# Fitting a minibinder to a hotdog domain

A tryptophan on one of the target's helices marked this site, forming an aromatic patch with two more tryptophans from nearby strands. The target was an acyl-ACP thioesterase N-terminal hotdog domain-containing protein from Flavobacteriaceae, and the design was a 94-residue minibinder.

Target sequence: MHKKIFSFQLTITKDVIDVLNHVNNVYYLQWVQNAAQKHWDLLSTSDLNNKYVWIVLRHEIDYLYAVKLNDEITINTWIENIYGVKSERIVEIKKGNKLVAKAKTTWCLLDKKTMKPIRIPSEIIKLFKAV

Starting binder: MEKRKRIYIASAYNPDIKILAQAVSEDGKAAYILFKYKGKVFVLIEFENEKGEEEVINFKKASKKQKKEVIKQFKKLAKKYPELKESVKEVEKL

The predicted pose of the binder on its target:
């Protein structure tokens, strides 16, 4: 089954430059998290958000190339794998055709009423599949 | 060569979830997330079970040994970050 890719662009501003020279690369992580949120906001419904919440367990990020002020980047994201209570999201950050960062984020689905991990239901799995 | 980094920074879509702290077990084989939702504290525990499978449970389902390790690591963190002390006390009551 082919993945449904969610994409958007942004331009690097001066607000992120000091942090990009910092140890933790916090703005790459912010872009990864924003990509996931934008994609879920597009696919989800009030009914799903009343039943479930997502929490990140970890990120695995490859920082391949630096980006500079006024660079335009494209962010691509999709769900690569779903098993049990977990989903694995890929985020690719590109400048033109060059991959500058790639992230795998492991998400856990919680039952909103109990805050217990819960198996990802087929209704959510179907939302991530390509149409 | 690629520069790969594994980052344990939890987040949530739901704005009512507040991530308070994260920790790992002494041997590095389990990861813990302390968070608050609607005034209550919760802990998620991710660990590798005896079958080699990654498993996620909440604190209530954890064994006595797991609960003790969670509390140990968060008390250790609360020595550095005193703002966590109240939340760690709340976990001890769970």
């Amino acid at each position: 089954m082919h993945k449904k890719i969610f994409s958007f662009q942004l331009t690097i501003t001066k607000d992120v430059i000091d942090v990009l020279n910092h140890v933790n690369n916090v703005y790459y992580l912010q872009w990864v998290q924003n990509a996931a949120q934008k994609h879920w906001d597009l696919l989800s419904t009030s009914d799903l958000n009343n039943k479930y919440v997502w929490i990140v367990l970890r990120h695995e990020i490859d920082y391949l190339y630096a980006v500079k002020l006024n660079d335009e980047i494209t962010i691509n994201t999709w769900i690569e794998n779903i098993y049990g209570v977990k989903s694995e999201r890929i985020v690719e950050i590109k400048k033109g055709n060059k991959l500058v960062a790639k992230a795998k984020t492991t998400w856990c689905l919680l039952d909103k009423k109990t805050m217990k991990p819960i198996r990802i239901p087929s209704e959510i799995i179907k939302l991530f599949k390509a149409v | 060569m690629e520069k790969r980094k594994r980052i344990y920074i939890a987040s949530a879509y739901n704005p009512d979830i507040k991530i308070l702290a994260q920790a790992v077990s002494e041997d590095g084989k389990a990861a813990y997330i302390l968070f608050k939702y609607k005034g209550k504290v919760f802990v998620l525990i991710e660990f590798e079970n005896e079958k080699g499978e990654e498993e996620v449970i909440n604190f209530k389902k954890a064994s006595k040994k797991q609960k003790k390790e969670v509390i140990k690591q968060f008390k250790k963190l609360a020595k550095k970050y005193p703002e966590l002390k109240e939340s760690v006390k709340e976990v001890e009551k769970l």

All structures were computed, and each change's effect was inferred from the predicted interface rather than measured. Every candidate was built on the best design so far, "the template", which was replaced only when a candidate beat it. Target residues are always labelled as such; all others are the binder's.

## The tryptophan patch and the neighbouring sheet

Candidate 1 combined Y13→F, I33→F and V56→I. Y13, in a loop, lay against target A36, Q37, W40, W54 and W107 and hydrogen-bonded to the backbone of target A36. On the binder's strands, I33 touched target L57, and V56 touched target V85, C108 and P117. The predicted result was a looser binder than the template. F13 kept the tryptophans but lost target A36, while F33 and I56 both met target L57. The larger strand residues may have crowded the sheet, though no change was isolated.

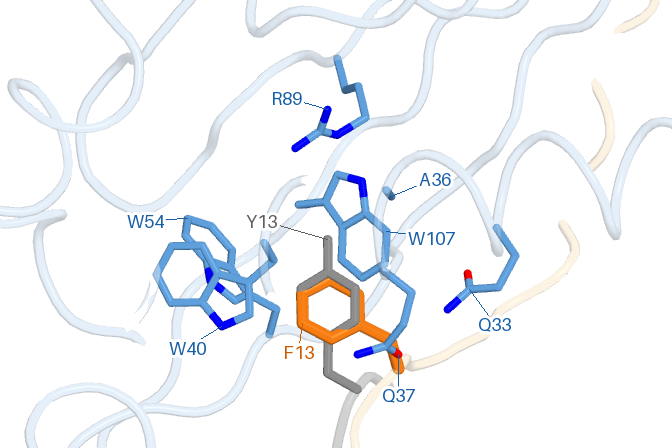
Y13→F beside target A36, W40, W54 and W107, with the old side chain gray, the new one orange and target residues blue. Here and below, any dashes link polar atoms that lie close in one sampled model; the text goes by what most predictions agree on, which may be fewer bonds.

Candidate 2 carried I19→L, F42→Y and V56→I, all on strands. I19 rested on target I55, F42 on target M115, and V56 on the patch around target C108. What this set did, basically, was sharply reduce predicted binding. L19 and Y42 kept their partners, I56 traded target V85 for target L57 and K86, and K5 lost its backbone bond to target I61. That loss elsewhere suggested a shift in how the binder sat.

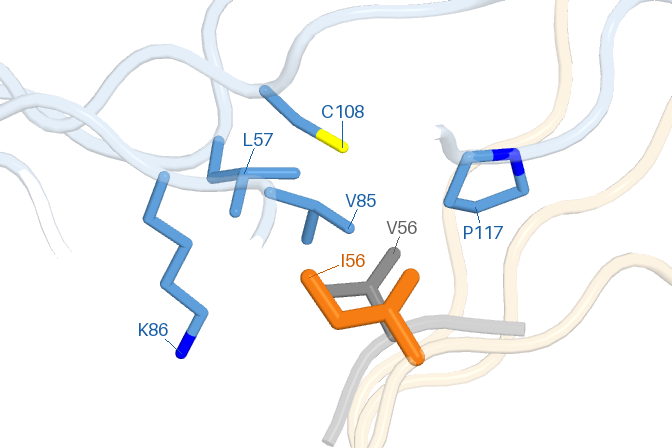
V56→I among target L57, V85, K86, C108 and P117.

Candidate 3 had E2→H, N14→H and I19→S. E2 had no steady partner, loop residue N14 touched target V53, and I19 covered target I55. With these applied, modelled binding went down. H2 reached target L64 and H14 hydrogen-bonded to target K112, but S19 let go of target I55. Losing that hydrophobic contact may have outweighed the gains.

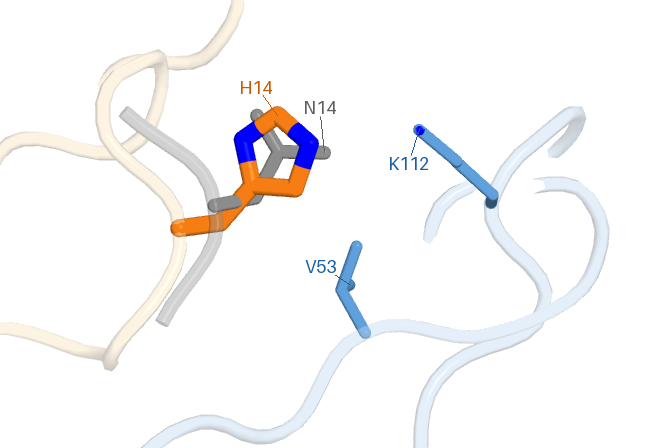
N14→H next to target V53 and K112.

## The paired strands and adjoining loops

Candidate 4 brought I7→H, Y37→K and E54→D. I7, on the first strand, paired its backbone with target H59 and leaned on target I61. Y37 touched target K112 and M115, and E54 formed salt bridges with target R58 and K86. For the binder in complex, this was predicted to reduce affinity. H7 only grazed the target, K37 bonded to the backbone of target K112, and the shorter D54 bridged only to target K86. Poorer strand pairing and shorter reach were both plausible costs.

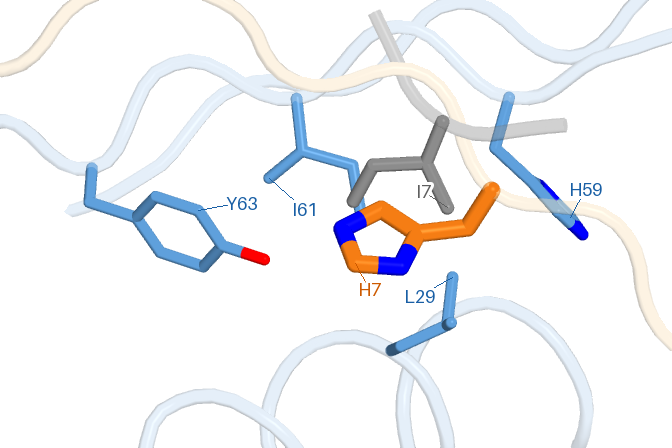
I7→H near target L29, H59, I61 and Y63.

Candidate 5 made R6→E, Y13→D and F42→T. R6 formed a salt bridge with target E60, Y13 covered the tryptophans, and F42 lay on target M115. The resulting complex was predicted to be far looser than the template's. E6 and D13 hardly reached the target, T42 had no steady contact, and the backbone bonds of K5 and I7 disappeared. Acids probably suited neither the acidic strand nor the aromatic patch, where burying a charge is costly.

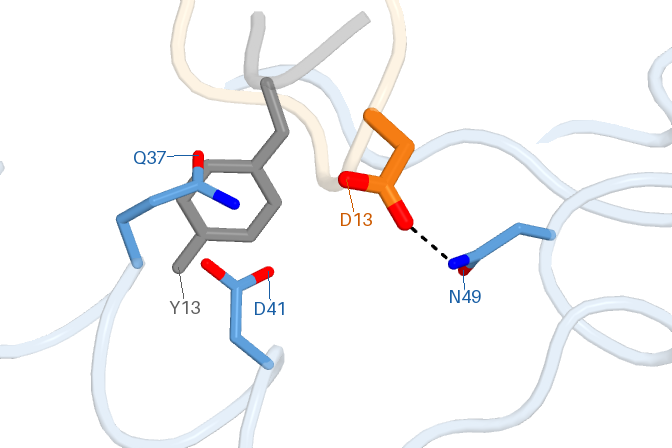
Y13→D with target Q37, D41 and N49, the old binder laid onto the new pose.

Candidate 6 combined K5→I, S11→N and Q22→T. K5 paired with target I61 and touched target Y63. S11 hydrogen-bonded to target Q33 and paired with target V56, while Q22 brushed target L57. Owing to these changes, the modelled complex weakened. I5 preserved the lysine's contacts, but N11 lost the serine's bonds and T22 had no steady partner. Asparagine may have been too large for this closely held stretch of loop.

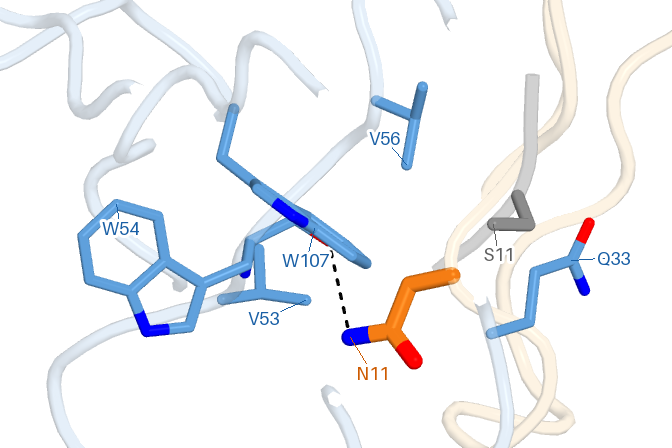
S11→N near target Q33, W54, V56 and W107.

Candidate 7 carried E2→I, Y37→A and F42→Y. E2 was free, Y37 touched target K112 and M115, and F42 shared that methionine. The prediction put this binder on par with the template. I2 found target L64, and A37 and Y42 both kept target M115, although a few contacts slipped elsewhere. The ring at 37 seemed dispensable in this combination.

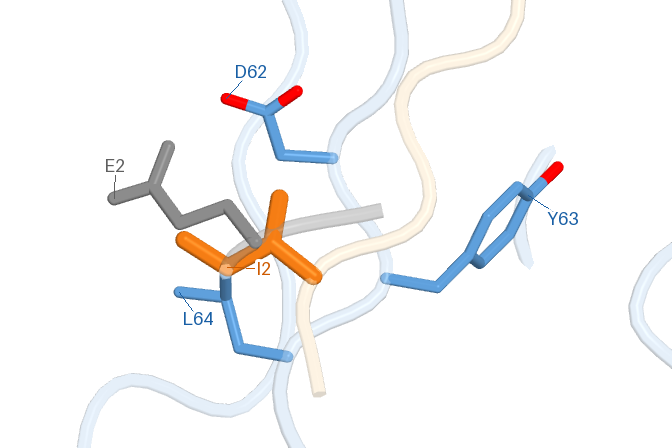
E2→I beside target D62, Y63 and L64.

Candidate 8 paired E2→D, at the unengaged N-terminus, with N14→R, where asparagine touched target V53. What the pair did was reduce predicted binding. D2 found no partner, and R14 kept target V53 but brought its positive charge near target K112. Repulsion may have disturbed the loop, since Y13 also lost its bond to target A36.

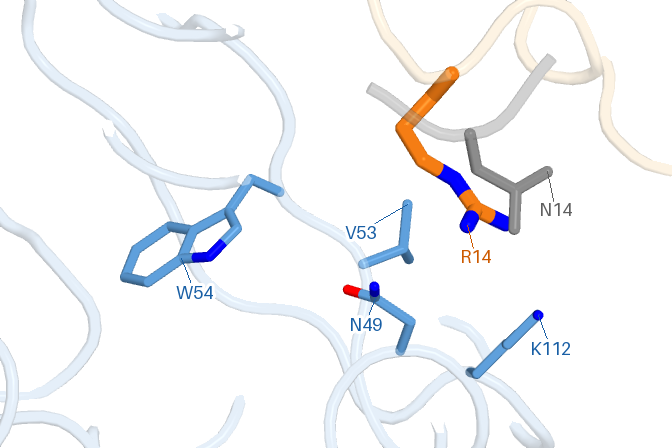
N14→R near target N49, V53, W54 and K112.

Candidate 9 had E2→Q and Y13→F. E2 still lacked a partner, and Y13 sat on the tryptophans, bonded to the backbone of target A36. With both applied, predicted binding went up, and this became the template. Q2 touched target Y63, and F13 kept all the tyrosine's packing without its hydrogen bond. The hydroxyl thus appeared unnecessary, which cast suspicion on the strand changes in candidate 1, although neither change here could claim the gain alone.

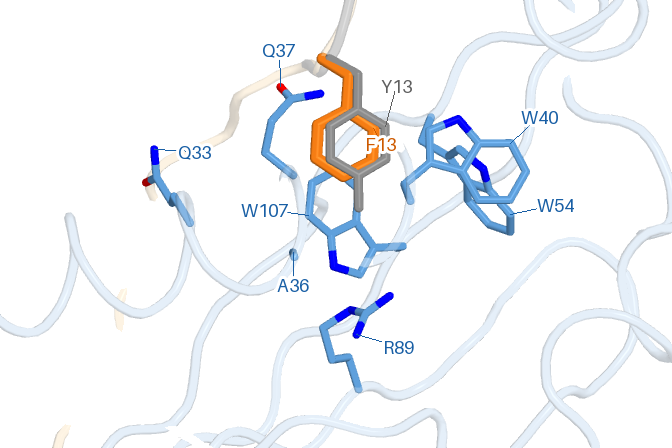
Y13→F among target A36, Q37, W40, W54 and W107.

Candidate 10 brought R4→W, I9→S and N14→D. R4 formed a salt bridge with target D62, I9 touched target L29, and N14 touched target V53. In the modelled complex, the set was affinity-neutral. W4 spread over target E60, I61, D62, K102 and A103, S9 made only glancing contact, and D14 formed a salt bridge with target K112. Gains and losses may have cancelled.

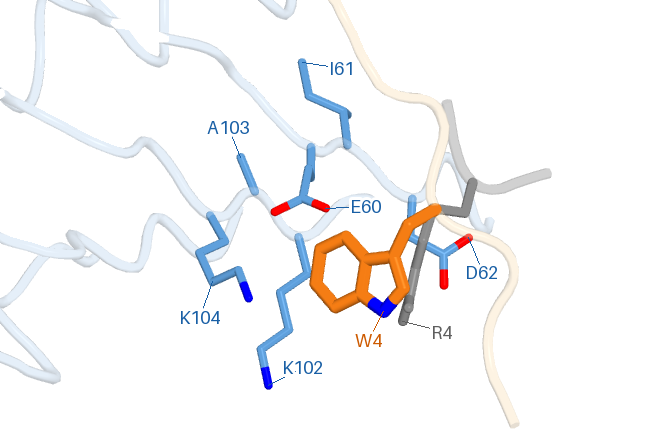
R4→W with target E60, I61, D62, K102 and A103.

## The loop between the target's helix and strand

Candidate 11 made Q2→I, A10→V and V56→E. Q2 touched target Y63, A10 skimmed target V56, and the binder's own V56 lay on target V85, C108 and P117. This complex was predicted to be much looser than the template's. I2 lost contact, V10 settled on target V56, and E56 bridged to target K86 but left target C108. R4 and K5 lost bonds too. The new salt bridge may not have repaid the cost of placing charge on a nonpolar patch.

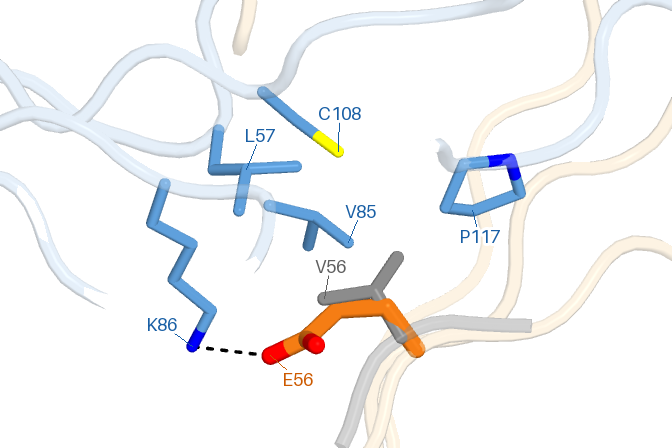
V56→E beside target V85, K86, C108 and P117.

Candidate 12 combined A10→V with F13→L. A10 was scarcely touching target V56, and F13 covered target A36, Q37 and the tryptophans. Owing to the pair, the computed complex weakened. V10 only brushed target V56 and L57, while L13 lost target A36, kept the tryptophans and gained a backbone bond with target W54. The contacts did not explain the decline.

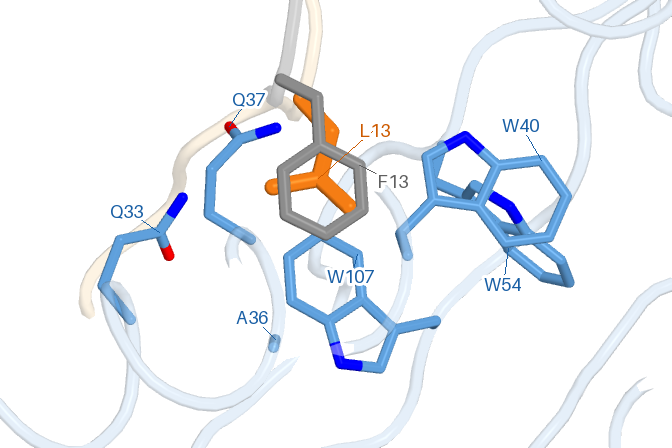
F13→L among target A36, Q37, W40, W54 and W107.

Candidate 13 carried S11→G and F59→W. S11 paired its backbone with target V56, and loop residue F59 had no steady target contact. The binder came out looser than the template in the prediction. G11 kept the pairing and W59 stayed unengaged, so the contacts offered no reason. Extra loop flexibility from glycine was one possibility.

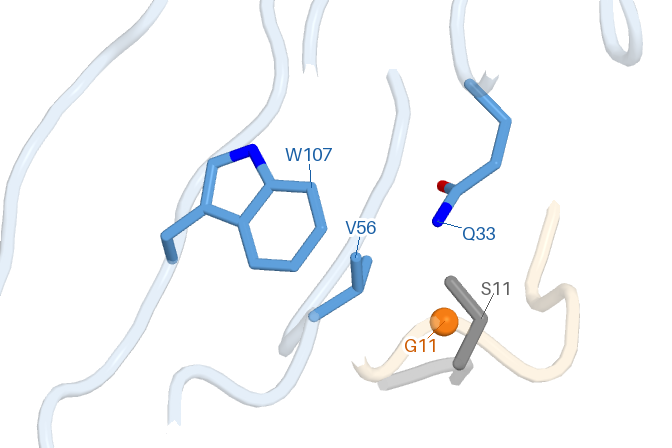
S11→G near target Q33, V56 and W107.

Candidate 14 had S11→D, F13→L and F42→M, at positions touching target V56, the tryptophans and target M115, respectively. What these did was cut predicted binding heavily. D11 kept the backbone pairing and pressed against target Q33, L13 again bonded to target W54, and M42 held target M115. With so much contact retained, a partly buried charge at 11 was a reasonable but unproven suspect.

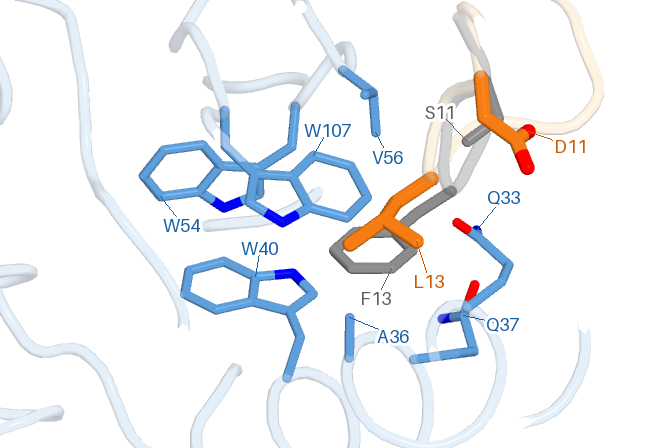
F13→L and S11→D with target Q33, W40, W54, V56 and W107.

Candidate 15 brought F13→L, I17→V and N58→S. F13 occupied the tryptophan patch, I17 in the same loop touched target V53 and M115, and N58 on the fifth strand touched target K116. With these applied, modelled binding rose, making this the template. L13 bonded to the backbone of target W54, V17 eased away from its partners, and S58 kept target K116. S11 and the backbone of A12 gained bonds to target Q33. The smaller side chains may together have let the loop settle, and leucine's earlier results probably reflected its accompanying changes.

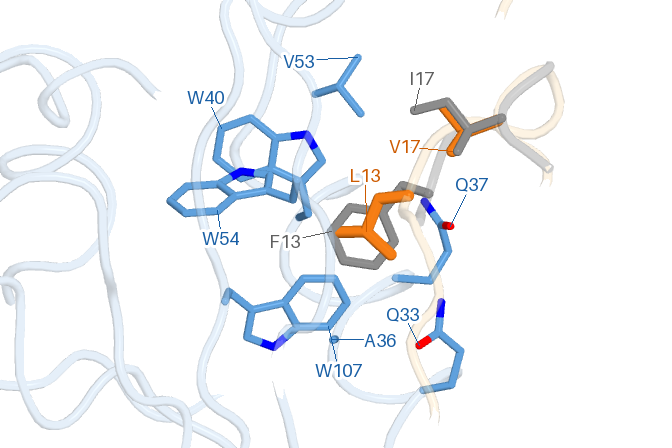
F13→L and I17→V with target Q33, W40, V53, W54 and W107.

Candidate 16 made A12→T, F42→Y and Y81→N. A12 bonded through its backbone to target Q33, F42 lay on target M115, and loop residue Y81 had no steady target partner. For the bound design, the set was predicted to enhance affinity, and it became the template. T12 added a hydrogen bond to the backbone of target W54, while contacts at 42 and 81 were unchanged. L13 gained a backbone bond to target Q37, and N14 bonded to the backbone of target Y52. Threonine plausibly organised the loop, but it was not tested alone.

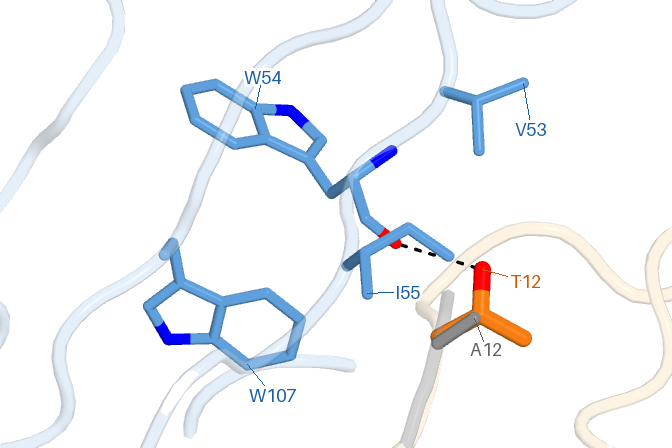
A12→T beside target V53, W54, I55 and W107.

## The sheet face and the target's proline loop

Candidate 17 combined A10→K, I19→L and L44→F. A10 and I19 lightly brushed target V56 and I55, respectively, while L44 on the fourth strand sat against target C108, L110 and P117. The complex bearing these was predicted to be far looser. K10 and L19 had no steady contacts, F44 exchanged target C108 for target I55, and the loop lost its bonds to target Q37 and Y52. Added bulk at 10 or 44 may have unseated it, though I19→L had also featured in candidate 2's large drop.

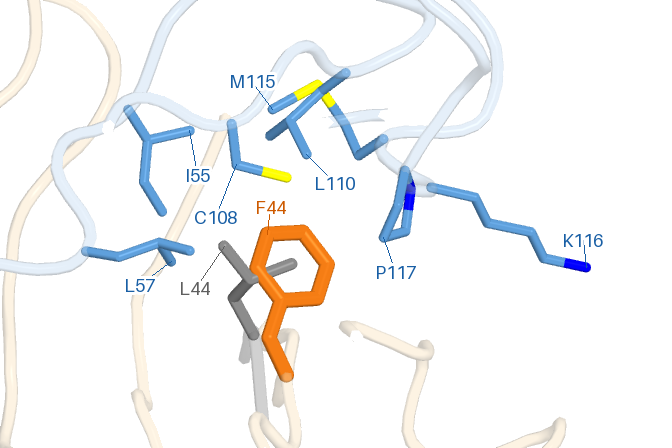
L44→F among target I55, C108, L110 and P117.

Candidate 18 carried F35→I, L44→D and V56→P. F35 touched target L110 and M115, and L44 and V56 shared target C108 and P117. Owing to these changes, the predicted complex weakened. I35 met target I55 and M115, D44 made only marginal contact, and P56 moved off target P117 toward target V85 and K86. Aspartate probably suited this greasy surface poorly, and proline, lacking a backbone NH, may have strained its strand.

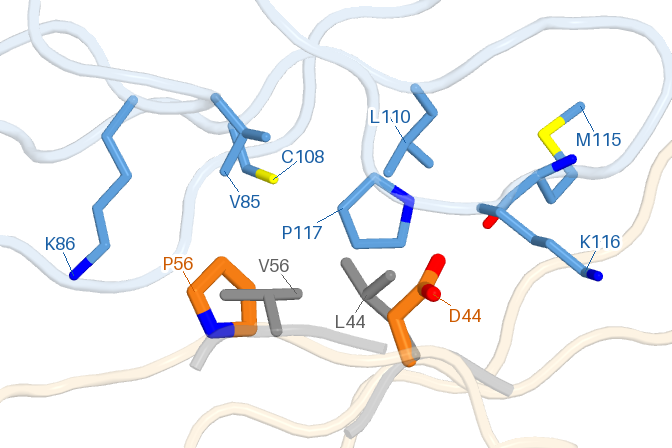
V56→P and L44→D with target V85, K86, C108, L110 and P117.

Candidate 19 had K3→R, I57→T and S58→T. K3 grazed target I61, D62 and Y63, I57 grazed target P117, and S58 touched target K116. The computed verdict was a binder about level with the template. R3 paired its backbone with target Y63, T57 had no steady contact, and T58 kept target K116. These peripheral adjustments apparently mattered little, or offset one another.

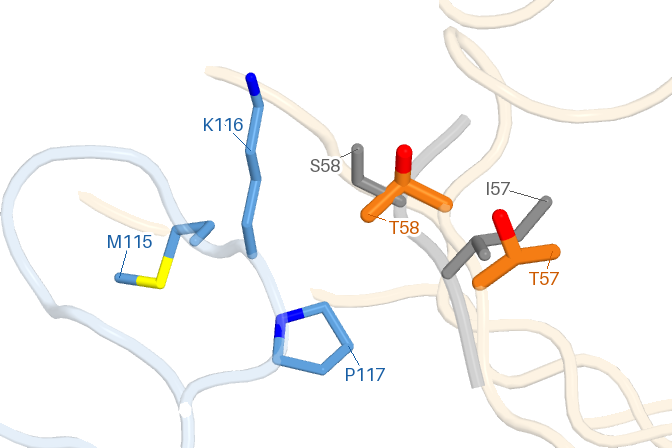
S58→T and I57→T near target M115, K116 and P117.

## The interface as a whole

The best design was candidate 16, which carried E2→Q, A12→T, Y13→L, I17→V, F42→Y, N58→S and Y81→N relative to the start. It was predicted to bind far better than the starting design, with a confidently modelled interface.

Final binder: MQKRKRIYIASTLNPDVKILAQAVSEDGKAAYILFKYKGKVYVLIEFENEKGEEEVISFKKASKKQKKEVIKQFKKLAKKNPELKESVKEVEKL

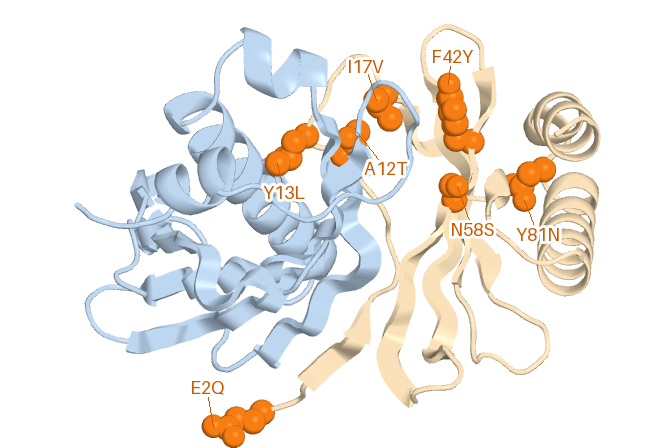
The whole final complex, with the target pale blue, the binder pale orange and side chains that differ from the start as orange spheres.

The predictions favored a closely fitted loop at positions 11 to 14. That meant serine at 11, threonine at 12 bonding to target W54, a hydrophobic residue at 13 on target W40, W54 and W107, and asparagine at 14. Leucine or phenylalanine served at 13, depending on the other changes.

They also favored keeping K5 and I7 paired with target I61 and H59, with R4 and R6 facing target D62 and E60. Across the sheet, the preferred arrangement had aromatics at 35 and 42 on target M115, modest aliphatic residues at 44 and 56 on target C108 and P117, and glutamates at 46 and 54 toward target R58 and K86.

The disfavored combinations included acids at 11, 13, 44 or 56, arginine at 14 near target K112, replacements for I19, and extra bulk at 10, 44 or 56. Since the changes always came in groups, these were tendencies. New contacts alone were a poor guide, and every candidate that lost the first strand's backbone bond to target H59 or I61 was predicted to bind less well.